# Reading a nuclease surface with a nanobody

Picture the patch of target that our binder covers: a strand-rich surface edged by loops, with acidic side chains near its middle, a basic one beside them, a greasy corner at one end and an exposed tyrosine at the other. The target is a nuclease from Alphaproteobacteria, and the sequence shown may be only one domain of it. The binder is a nanobody of 115 residues. Both the complexes and the verdicts on them were computed from models; nothing here was measured.

Target sequence: MPAYLQNGSRFTGPVSYVGDGDSLCVALGASTDRWVEVRLEDFYAPELHAPGGAQAKAALERIASGKTISCIADHQSHDRVVARCALGGRSVGDMMRAAGISEGGNGR

Starting nanobody: QVQLVESGGALVQPGGSLRLSCAASGFIFGAFRKRWYRQAPGKEREWVAGMQNSGALISYEDSVKGRFTISRDDARNTVYLQMNSLKPEDTAVYYCNVRGPDEYWGQGTQVTVSS

Computed backbone of the complex, before any changes:
């Protein structure tokens, strides 16, 4: 089992794409068989096609796309890793909230 | 031009096996998560199995665990669903799906499990 699947494991790599406002792909190597899609643990974006979803995706792209981030894995959710991720020591979730992006309504 | 084409759906008896294929063209298949869904008559489409971009994370819906296996062949840009010990309740249209920067669906292939 890859280390990035275990609770508490740290992994680091460039963001190769943003899926929506709380999903991004971390490339752990040049080959796509080393790419890992992450769902952010500490931020709940609107669905991509719901009101606010496209804005949330665009904000995450501005914050993280092409940059190297560090993530701490929490658990697997279907085909994604749930993780907290940071850029320059700052939580990506916090950066999204600072950019004015409203969360998708689960009360956090 | 992105395309996903499913094949392998058939009529089989209970207890039988089928292997579904989903061939991809027009994009780098390995950059996407690969998933299978199904939709039975009168029901909503439901997730069946999923595989992360890397192929390391694989998960299944509870009712198919131990009977269905998702796999891939990167050289052929193809994802598979091996279905064993088929039951009448597995009767559905099966859809291939990929999700990454974008999401794409195949057209579906019919699986019917009946005596």
């Amino acid at each position: 089992m890859p280390a990035y699947l275990q609770n508490g494991s740290r992994f680091t790599g460039p963001v190769s794409y943003v899926g929506d406002g709380d999903s991004l792909c971390v490339a752990l190597g040049a080959s796509t068989d080393r790419w890992v899609e992450v769902r952010l643990e500490d931020f709940y974006a609107p669905e991509l096609h719901a009101p606010g979803g496209a804005q949330a995706k665009a904000a995450l792209e501005r914050i993280a796309s092409g940059k190297t981030i560090s993530c701490i894995a929490d658990h697997q959710s279907h085909d994604r890793v749930v993780a907290r991720c940071a850029l320059g020591g700052r939580s990506v979730g916090d950066m999204m909230r600072a950019a004015g992006i409203s969360e998708g309504g689960n009360g956090r | 031009q992105v395309q996903l084409v499913e094949s392998g759906g058939a009529l089989v008896q209970p207890g039988g096996s089928l292997r579904l294929s989903c061939a991809a063209s027009g994009f780098i298949f390995g950059a996407f998560r690969k998933r299978w869904y199904r939709q039975a008559p009168g029901k909503e489409r439901e997730w069946v199995a999923g595989m992360q971009n890397s192929g390391a994370l694989i998960s299944y819906e509870d009712s198919v665990k131990g009977r269905f296996t998702i796999s891939r062949d990167d050289a052929r840009n193809t994802v598979y669903l091996q279905m064993n010990s088929l039951k009448p309740e597995d009767t559905a249209v099966y859809y291939c799906n990929v999700r990454g920067p974008d999401e794409y669906w195949g057209q579906g292939t019919q699986v019917t499990v009946s005596s």

Numbering simply runs along each chain, not by an antibody scheme.

In the starting model, the binder's Arg33 in CDR1 formed salt bridges with the target's Glu37 and Asp79, though it also sat near the target's like-charged Arg80. Arg35 packed against Asp79. In CDR2, Gln52 hydrogen-bonded to the backbone of Glu37 and Asp79, and Leu57 packed on the target's Leu5, Gln76 and Arg80. In CDR3, Arg99 paired with the target's Asp20, while Pro101 lay on Tyr17 and its backbone hydrogen-bonded to Lys57.

Each trial altered the current lead, and a set of substitutions was carried forward only if it ranked better.

## Trial 1: R99M + P101T

Both substitutions fell in CDR3 of the starting design. Together they were inferior by the score, so the start remained the current lead. Arg99 had held its salt bridge with the target's Asp20, and Pro101 its place on Tyr17. Neither replacement could be placed reliably. Methionine has no charge to offer Asp20, which may have contributed, but the pair cannot be separated.

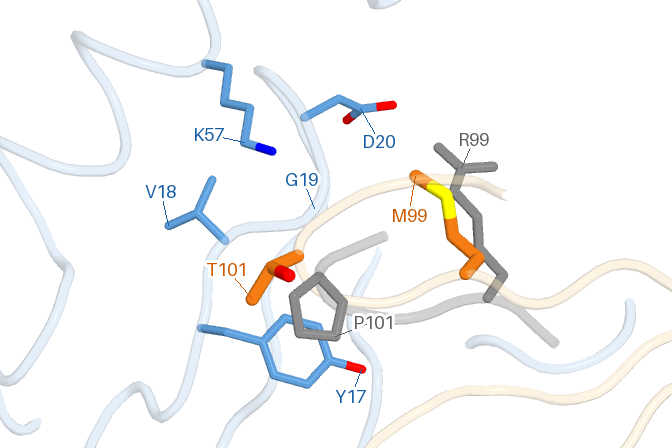
R99M + P101T near the target's Tyr17, Val18, Gly19, Asp20 and Lys57, with old side chains in gray, new ones in orange and the target's residues in blue. Here and below, any dashes link polar atoms that lie close in one sampled model; the discussion ignores those that don't recur across predictions.

## Trial 2: A56Q

This single CDR2 substitution was predicted to be neutral, and the current lead stayed unchanged. Ala56 had packed on the target's Pro2; Gln56 hydrogen-bonded to the target's Tyr4 instead. Nearby, the binder's Ser54 lost a backbone-to-backbone hydrogen bond with the target's Trp35. Perhaps the polar gain and the loss beside it roughly cancelled.

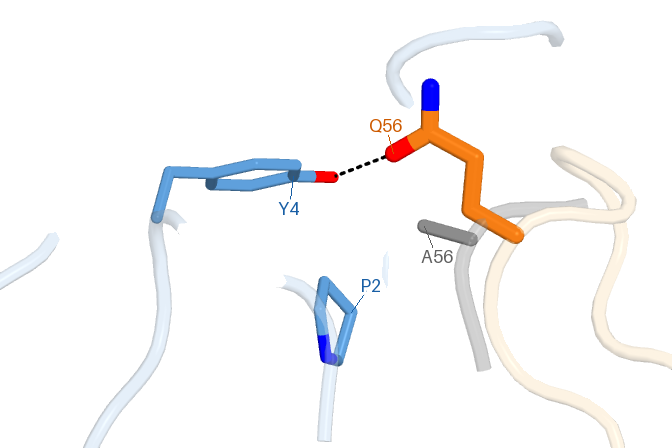
A56Q near the target's Pro2 and Tyr4.

## Trial 3: R33Y + Q52E + G100S

One substitution came in each CDR, and the trio was computed to be unfavorable. It was not kept. Arg33 had faced the target's Glu37 and Asp79, Gln52 had bonded to the backbone of the same two residues, and Gly100 had only grazed the surface. The modelled positions of all three newcomers were uncertain. Putting Glu52 close to two acids probably invited repulsion, though the trial does not isolate it.

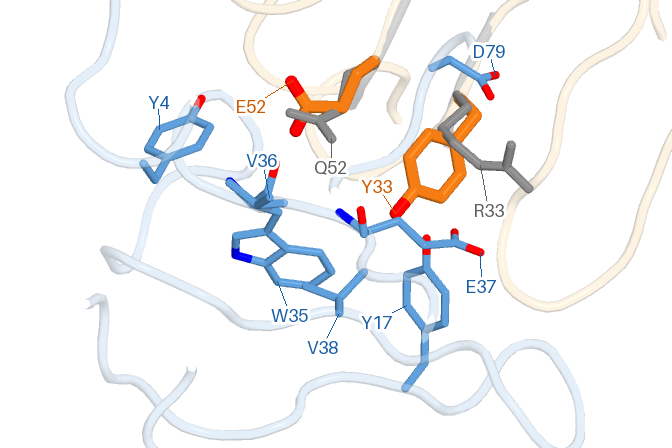
R33Y + Q52E, laid onto the earlier design's pose, with the target's Tyr4, Tyr17, Trp35, Val36, Glu37, Val38 and Asp79.

## Trial 4: I58F

This lone CDR2 substitution ranked better and became part of the current lead. Ile58 had made only slight contact with the target's Gln76; at Phe58 the binder's backbone hydrogen-bonded to that residue. Arg33 meanwhile lost its salt bridge with the target's Glu37, keeping the one with Asp79. The new bond belongs to the backbone, so the contacts do not show what the aromatic ring itself contributed.

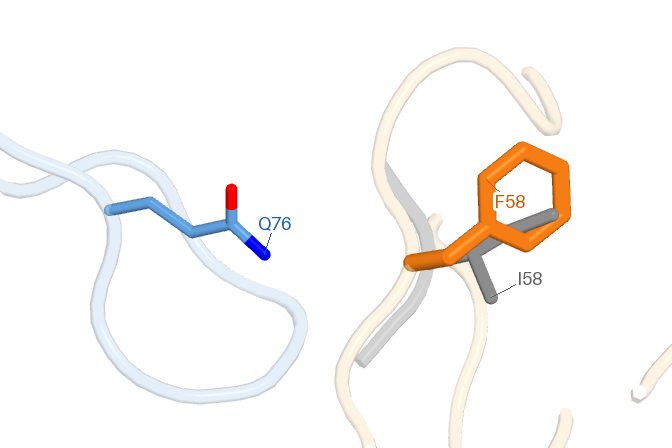
I58F beside the target's Gln76.

## Trial 5: F32N + S54N + L57I

One CDR1 and two CDR2 substitutions were made together, and the set was superior by the score. All three were carried forward. Phe32 had found no steady partner, and Asn32 lightly met the target's Tyr17. Asn54 still packed on the target's Asp33 but lost the backbone bond to Trp35. Ile57 kept Leu5 while giving up Met1 and Gln76. Elsewhere, Ala31 came away from the target's Trp35, and Arg35 lost a salt bridge with Asp79. Contacts thinned overall, so they do not explain the gain, and no single substitution can claim it.

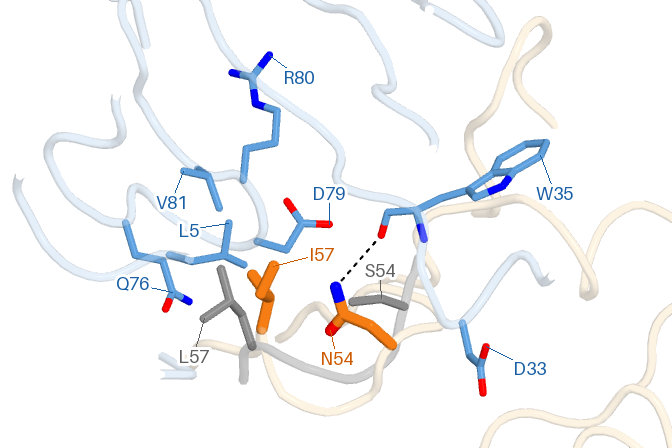
L57I + S54N with the target's Leu5, Asp33, Trp35, Gln76, Asp79, Arg80 and Val81.

## Trial 6: R35D + R99S + P101S

This set, one substitution in CDR1 and two in CDR3, was expected to hurt badly, and it was dropped. Arg35 had packed on the target's Asp79. Arg99 had reached Asp20 and the backbone of Gly19, and Pro101 had covered Tyr17. None of the replacements settled into a dependable position. Asp35 would have set a negative charge near the target's negative Asp79, a likely part of the trouble.

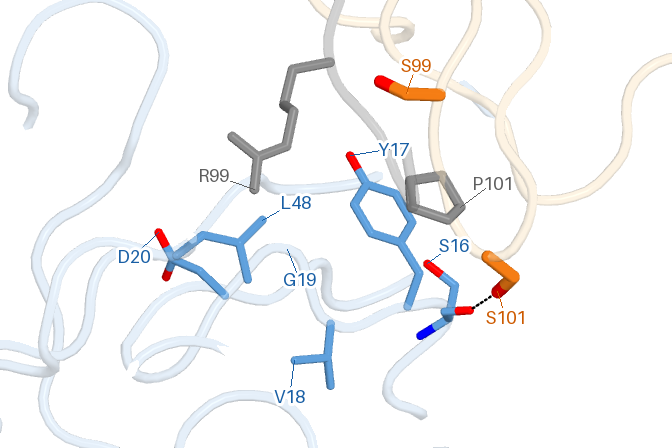
P101S + R99S with the target's Ser16, Tyr17, Val18, Gly19, Asp20 and Leu48.

## Trial 7: A56V + I57D + E103N

Two CDR2 substitutions and one in CDR3 ranked far worse, leaving the current lead in place. Ala56 had rested on the target's Pro2, Ile57 on Leu5, and Glu103 had brushed His49. The new side chains had no trustworthy placement. A charged aspartate suits a greasy neighbor like Leu5 poorly, so I57D is a reasonable suspect, but only that.

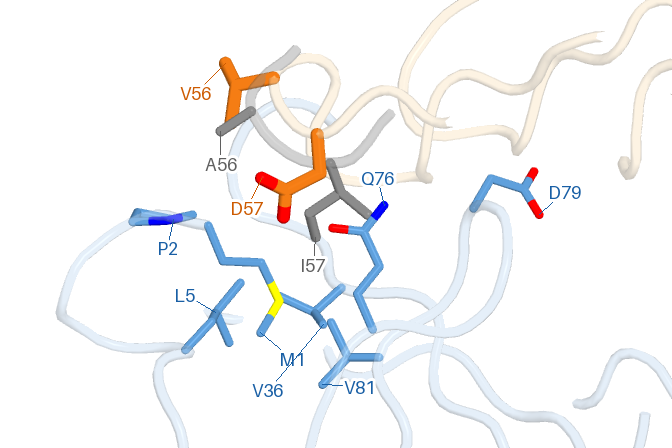
I57D + A56V, laid onto the earlier design's pose, with the target's Met1, Pro2, Leu5, Val36, Gln76, Asp79 and Val81.

## Trial 8: R99T

Alone in CDR3, this substitution left the predicted ranking about level, and Arg99 stayed in the current lead. Thr99 gave up the salt bridge with the target's Asp20 and the hydrogen bond to the backbone of Gly19, keeping only slight contact with Tyr17. The inference is that this charge pair, neat as it looked, added little net benefit in the model.

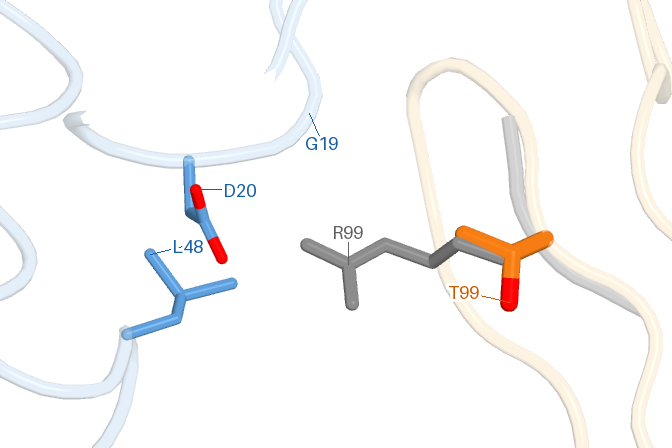
R99T near the target's Gly19, Asp20 and Leu48.

## Trial 9: N32L + N54R

A CDR1 and a CDR2 substitution together were computed to be strongly unfavorable, and neither was kept. Yet the contacts multiplied. Leu32 packed on the target's Tyr17; Arg54 hydrogen-bonded to Thr32 and formed a salt bridge with Asp33. The binder's Ala31 met Thr32, and its Asn53 bonded to Tyr4 and to the backbone of Asp33. Nothing in that list explains the fall. A longer contact list is not the same as a better predicted binder.

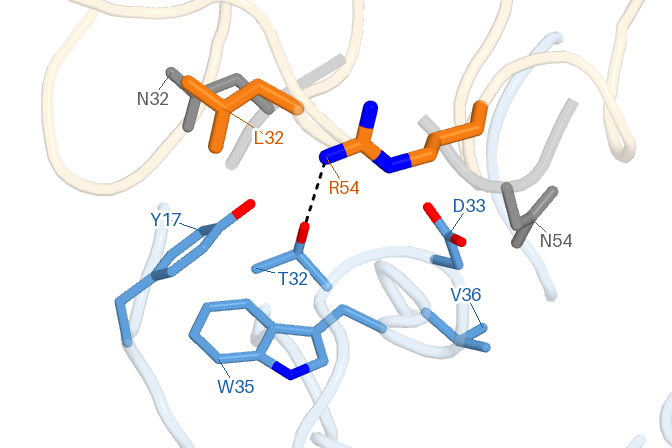
N54R + N32L with the target's Tyr17, Thr32, Asp33, Trp35 and Val36.

## Trial 10: G30D + F58I + P101L

With one substitution in each CDR, this set ranked far worse and was set aside. Gly30 had made a backbone hydrogen bond to the target's Thr32, Phe58 one to Gln76, and Pro101 one to Lys57. The model gave no firm position for any replacement. F58I reversed the substitution that had helped by itself in Trial 4, so it probably accounts for some of the loss.

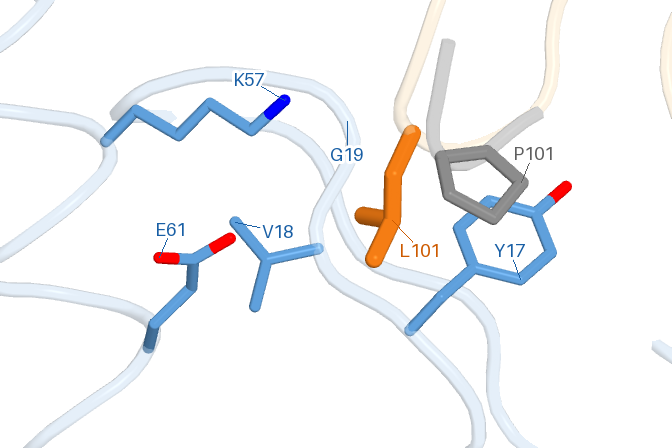
P101L, laid onto the earlier design's pose, with the target's Tyr17, Val18, Gly19, Lys57 and Glu61.

## Trial 11: R35Y + F58Y + G100S

Again each CDR changed once, and again the set was far inferior by the score; the current lead held. Arg35 had lain against the target's Asp79, Phe58 had its backbone bond to Gln76, and Gly100 had skimmed Tyr17, Val18 and Gly19. The new residues were all poorly defined. Tyrosine at 35 removes the positive charge facing Asp79, a plausible but unisolated cost.

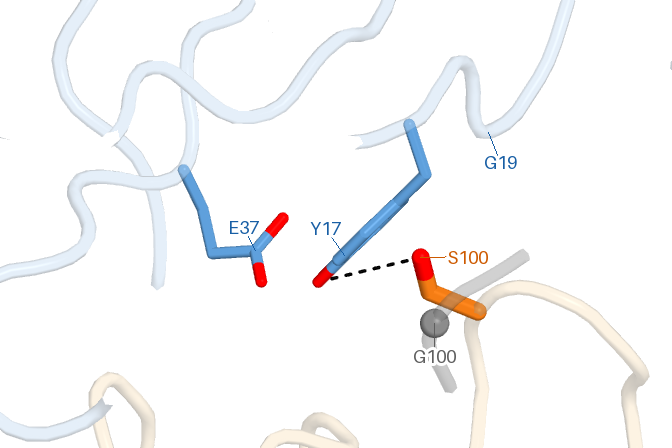
G100S near the target's Tyr17, Gly19 and Glu37.

## Trial 12: R33K + R35S + P101R

Two CDR1 substitutions and one in CDR3 were expected to hurt severely, and none was adopted. Lys33 preserved the positive charge opposite the target's Asp79, while Ser35 did not. Arg101 replaced the proline whose backbone had bonded to the target's Lys57. No replacement had a well-supported pose. Arginine near Lys57 sets like charges together, one possible reason among several.

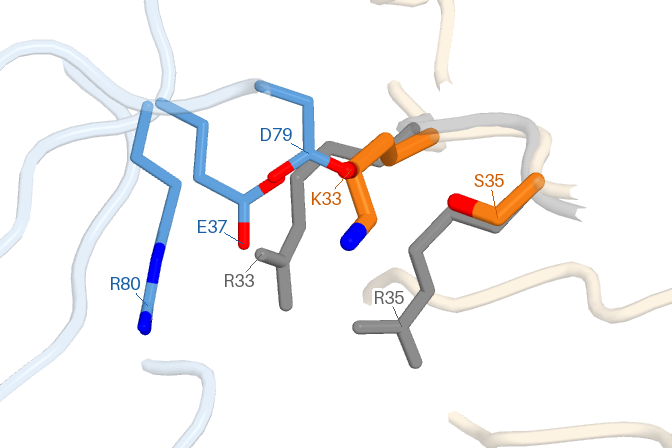
R33K + R35S with the target's Glu37, Asp79 and Arg80.

## Trial 13: S59D + G100F

This CDR2 and CDR3 pair ranked worse, so the current lead was unchanged. Asp59 packed on the target's His78 just as Ser59 had. Phe100 gained packing on Tyr17, but the neighboring Pro101 lost both Tyr17 and its backbone bond to Lys57, and Arg99 lost its bond to the backbone of Gly19. Bulky Phe100 may have crowded its neighbors out.

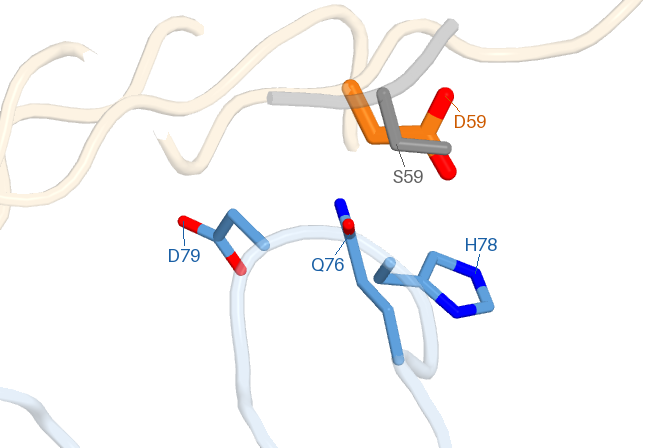
S59D near the target's Gln76, His78 and Asp79.

## Trial 14: N54V + R99E + P101Y

One CDR2 and two CDR3 substitutions were computed to be unfavorable and were not retained. Val54 exchanged the target's Asp33 for packing on Pro2, Arg34, Trp35 and Val36. Glu99 lost the links to Asp20 and Gly19, and Tyr101 touched several residues lightly without the old bond to Lys57. Glu99 also put a negative charge where a positive one had faced Asp20, which may have counted against the set.

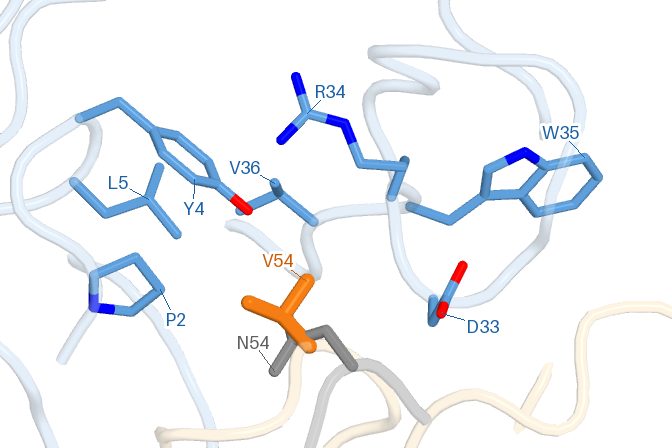
N54V with the target's Pro2, Tyr4, Leu5, Asp33, Arg34, Trp35 and Val36.

## Trial 15: Q52D + N54Y

Both substitutions lay in CDR2, and the pair ranked far worse; it went no further. Gln52 had bonded to the backbone of the target's Glu37 and Asp79, and Asn54 had packed on Asp33. Neither new side chain was confidently located. As with Glu52 earlier, an acid at 52 probably met repulsion from the two target acids.

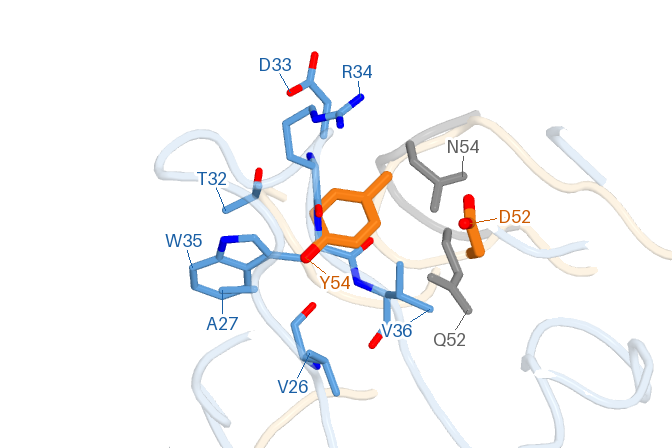
N54Y + Q52D, laid onto the earlier design's pose, with the target's Val26, Ala27, Thr32, Asp33, Arg34, Trp35 and Val36.

## Trial 16: A56Q + R99M

This CDR2 and CDR3 pair was computed to be favorable, and both substitutions joined the current lead. Gln56 packed on the target's Pro2, as Ala56 had. Met99 surrendered the salt bridge with Asp20 and packed on Gly19, while the binder's Asn32 now packed on Tyr17. Trial 8 had already suggested that the charge at 99 was dispensable. Still, R99M was never tried alone, so the credit stays with the pair.

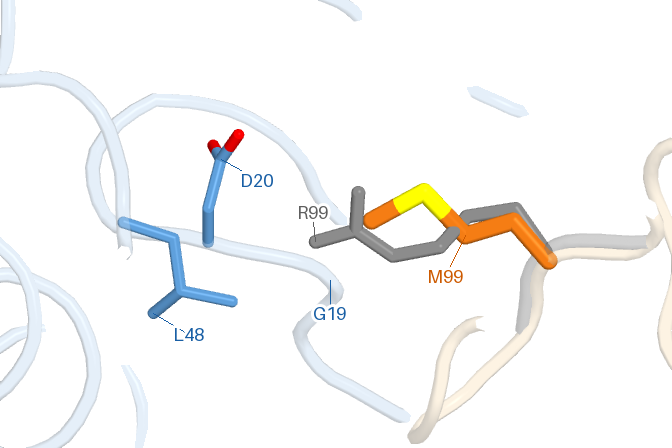
R99M near the target's Gly19, Asp20 and Leu48.

## Trial 17: M51N + N54Y + I57W

Three CDR2 substitutions together were far inferior by the score, and the current lead stood. Met51 had grazed the target's Asp79, Asn54 had hydrogen-bonded to Tyr4, and Ile57 had packed on Pro2 and Leu5. All three replacements lacked a convincing pose. Tryptophan is much larger than isoleucine and may not have fitted that corner.

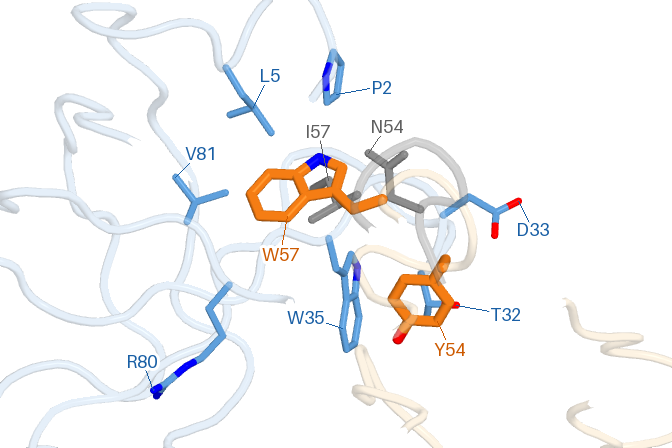
I57W + N54Y, laid onto the earlier design's pose, with the target's Pro2, Leu5, Thr32, Asp33, Trp35, Arg80 and Val81.

## The overall best

The best design was the lead from Trial 16, carrying F32N, S54N, A56Q, L57I, I58F and R99M. It was predicted to rank far better than the start, with moderate confidence in its modelled interface.

Final nanobody: QVQLVESGGALVQPGGSLRLSCAASGFIFGANRKRWYRQAPGKEREWVAGMQNNGQIFSYEDSVKGRFTISRDDARNTVYLQMNSLKPEDTAVYYCNVMGPDEYWGQGTQVTVSS

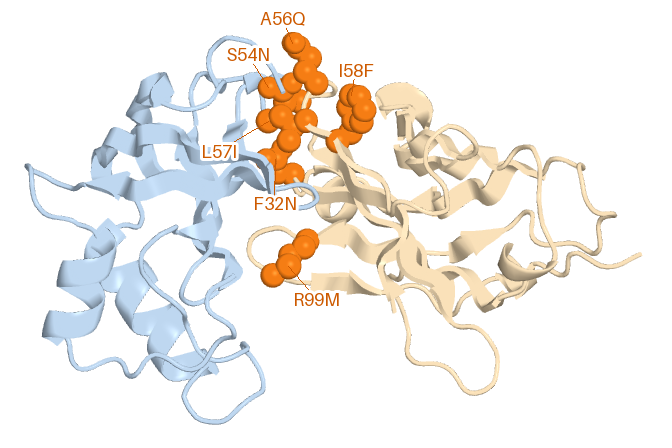
The whole final complex, with the target in pale blue, the binder in pale orange and the side chains that differ from the start as orange spheres.

## What this target wants from a binder

The predictions favor arginine at binder positions 33 and 35, facing the target's Glu37 and Asp79. At 52 they favor neutral, polar glutamine; both acids tried there came in losing sets.

Position 57 wants a mid-sized aliphatic side chain against Pro2 and Leu5, with aspartate and tryptophan both doubtful. Phenylalanine at 58 has the clearest support, because it helped alone. Proline at 101 looks worth keeping: five different replacements all sat in losing sets, though never by themselves. Glycine at 100 earns similar, equally tentative, caution.

Asparagine at 32 and 54 belonged to a winning set, while the alternatives tried afterward did not. Position 56 tolerates alanine or glutamine. Position 99 is forgiving: threonine was neutral, and methionine succeeded alongside A56Q but not alongside P101T.

Above all, avoid adding acids beside Glu37 and Asp79, and do not judge a design by counting its contacts.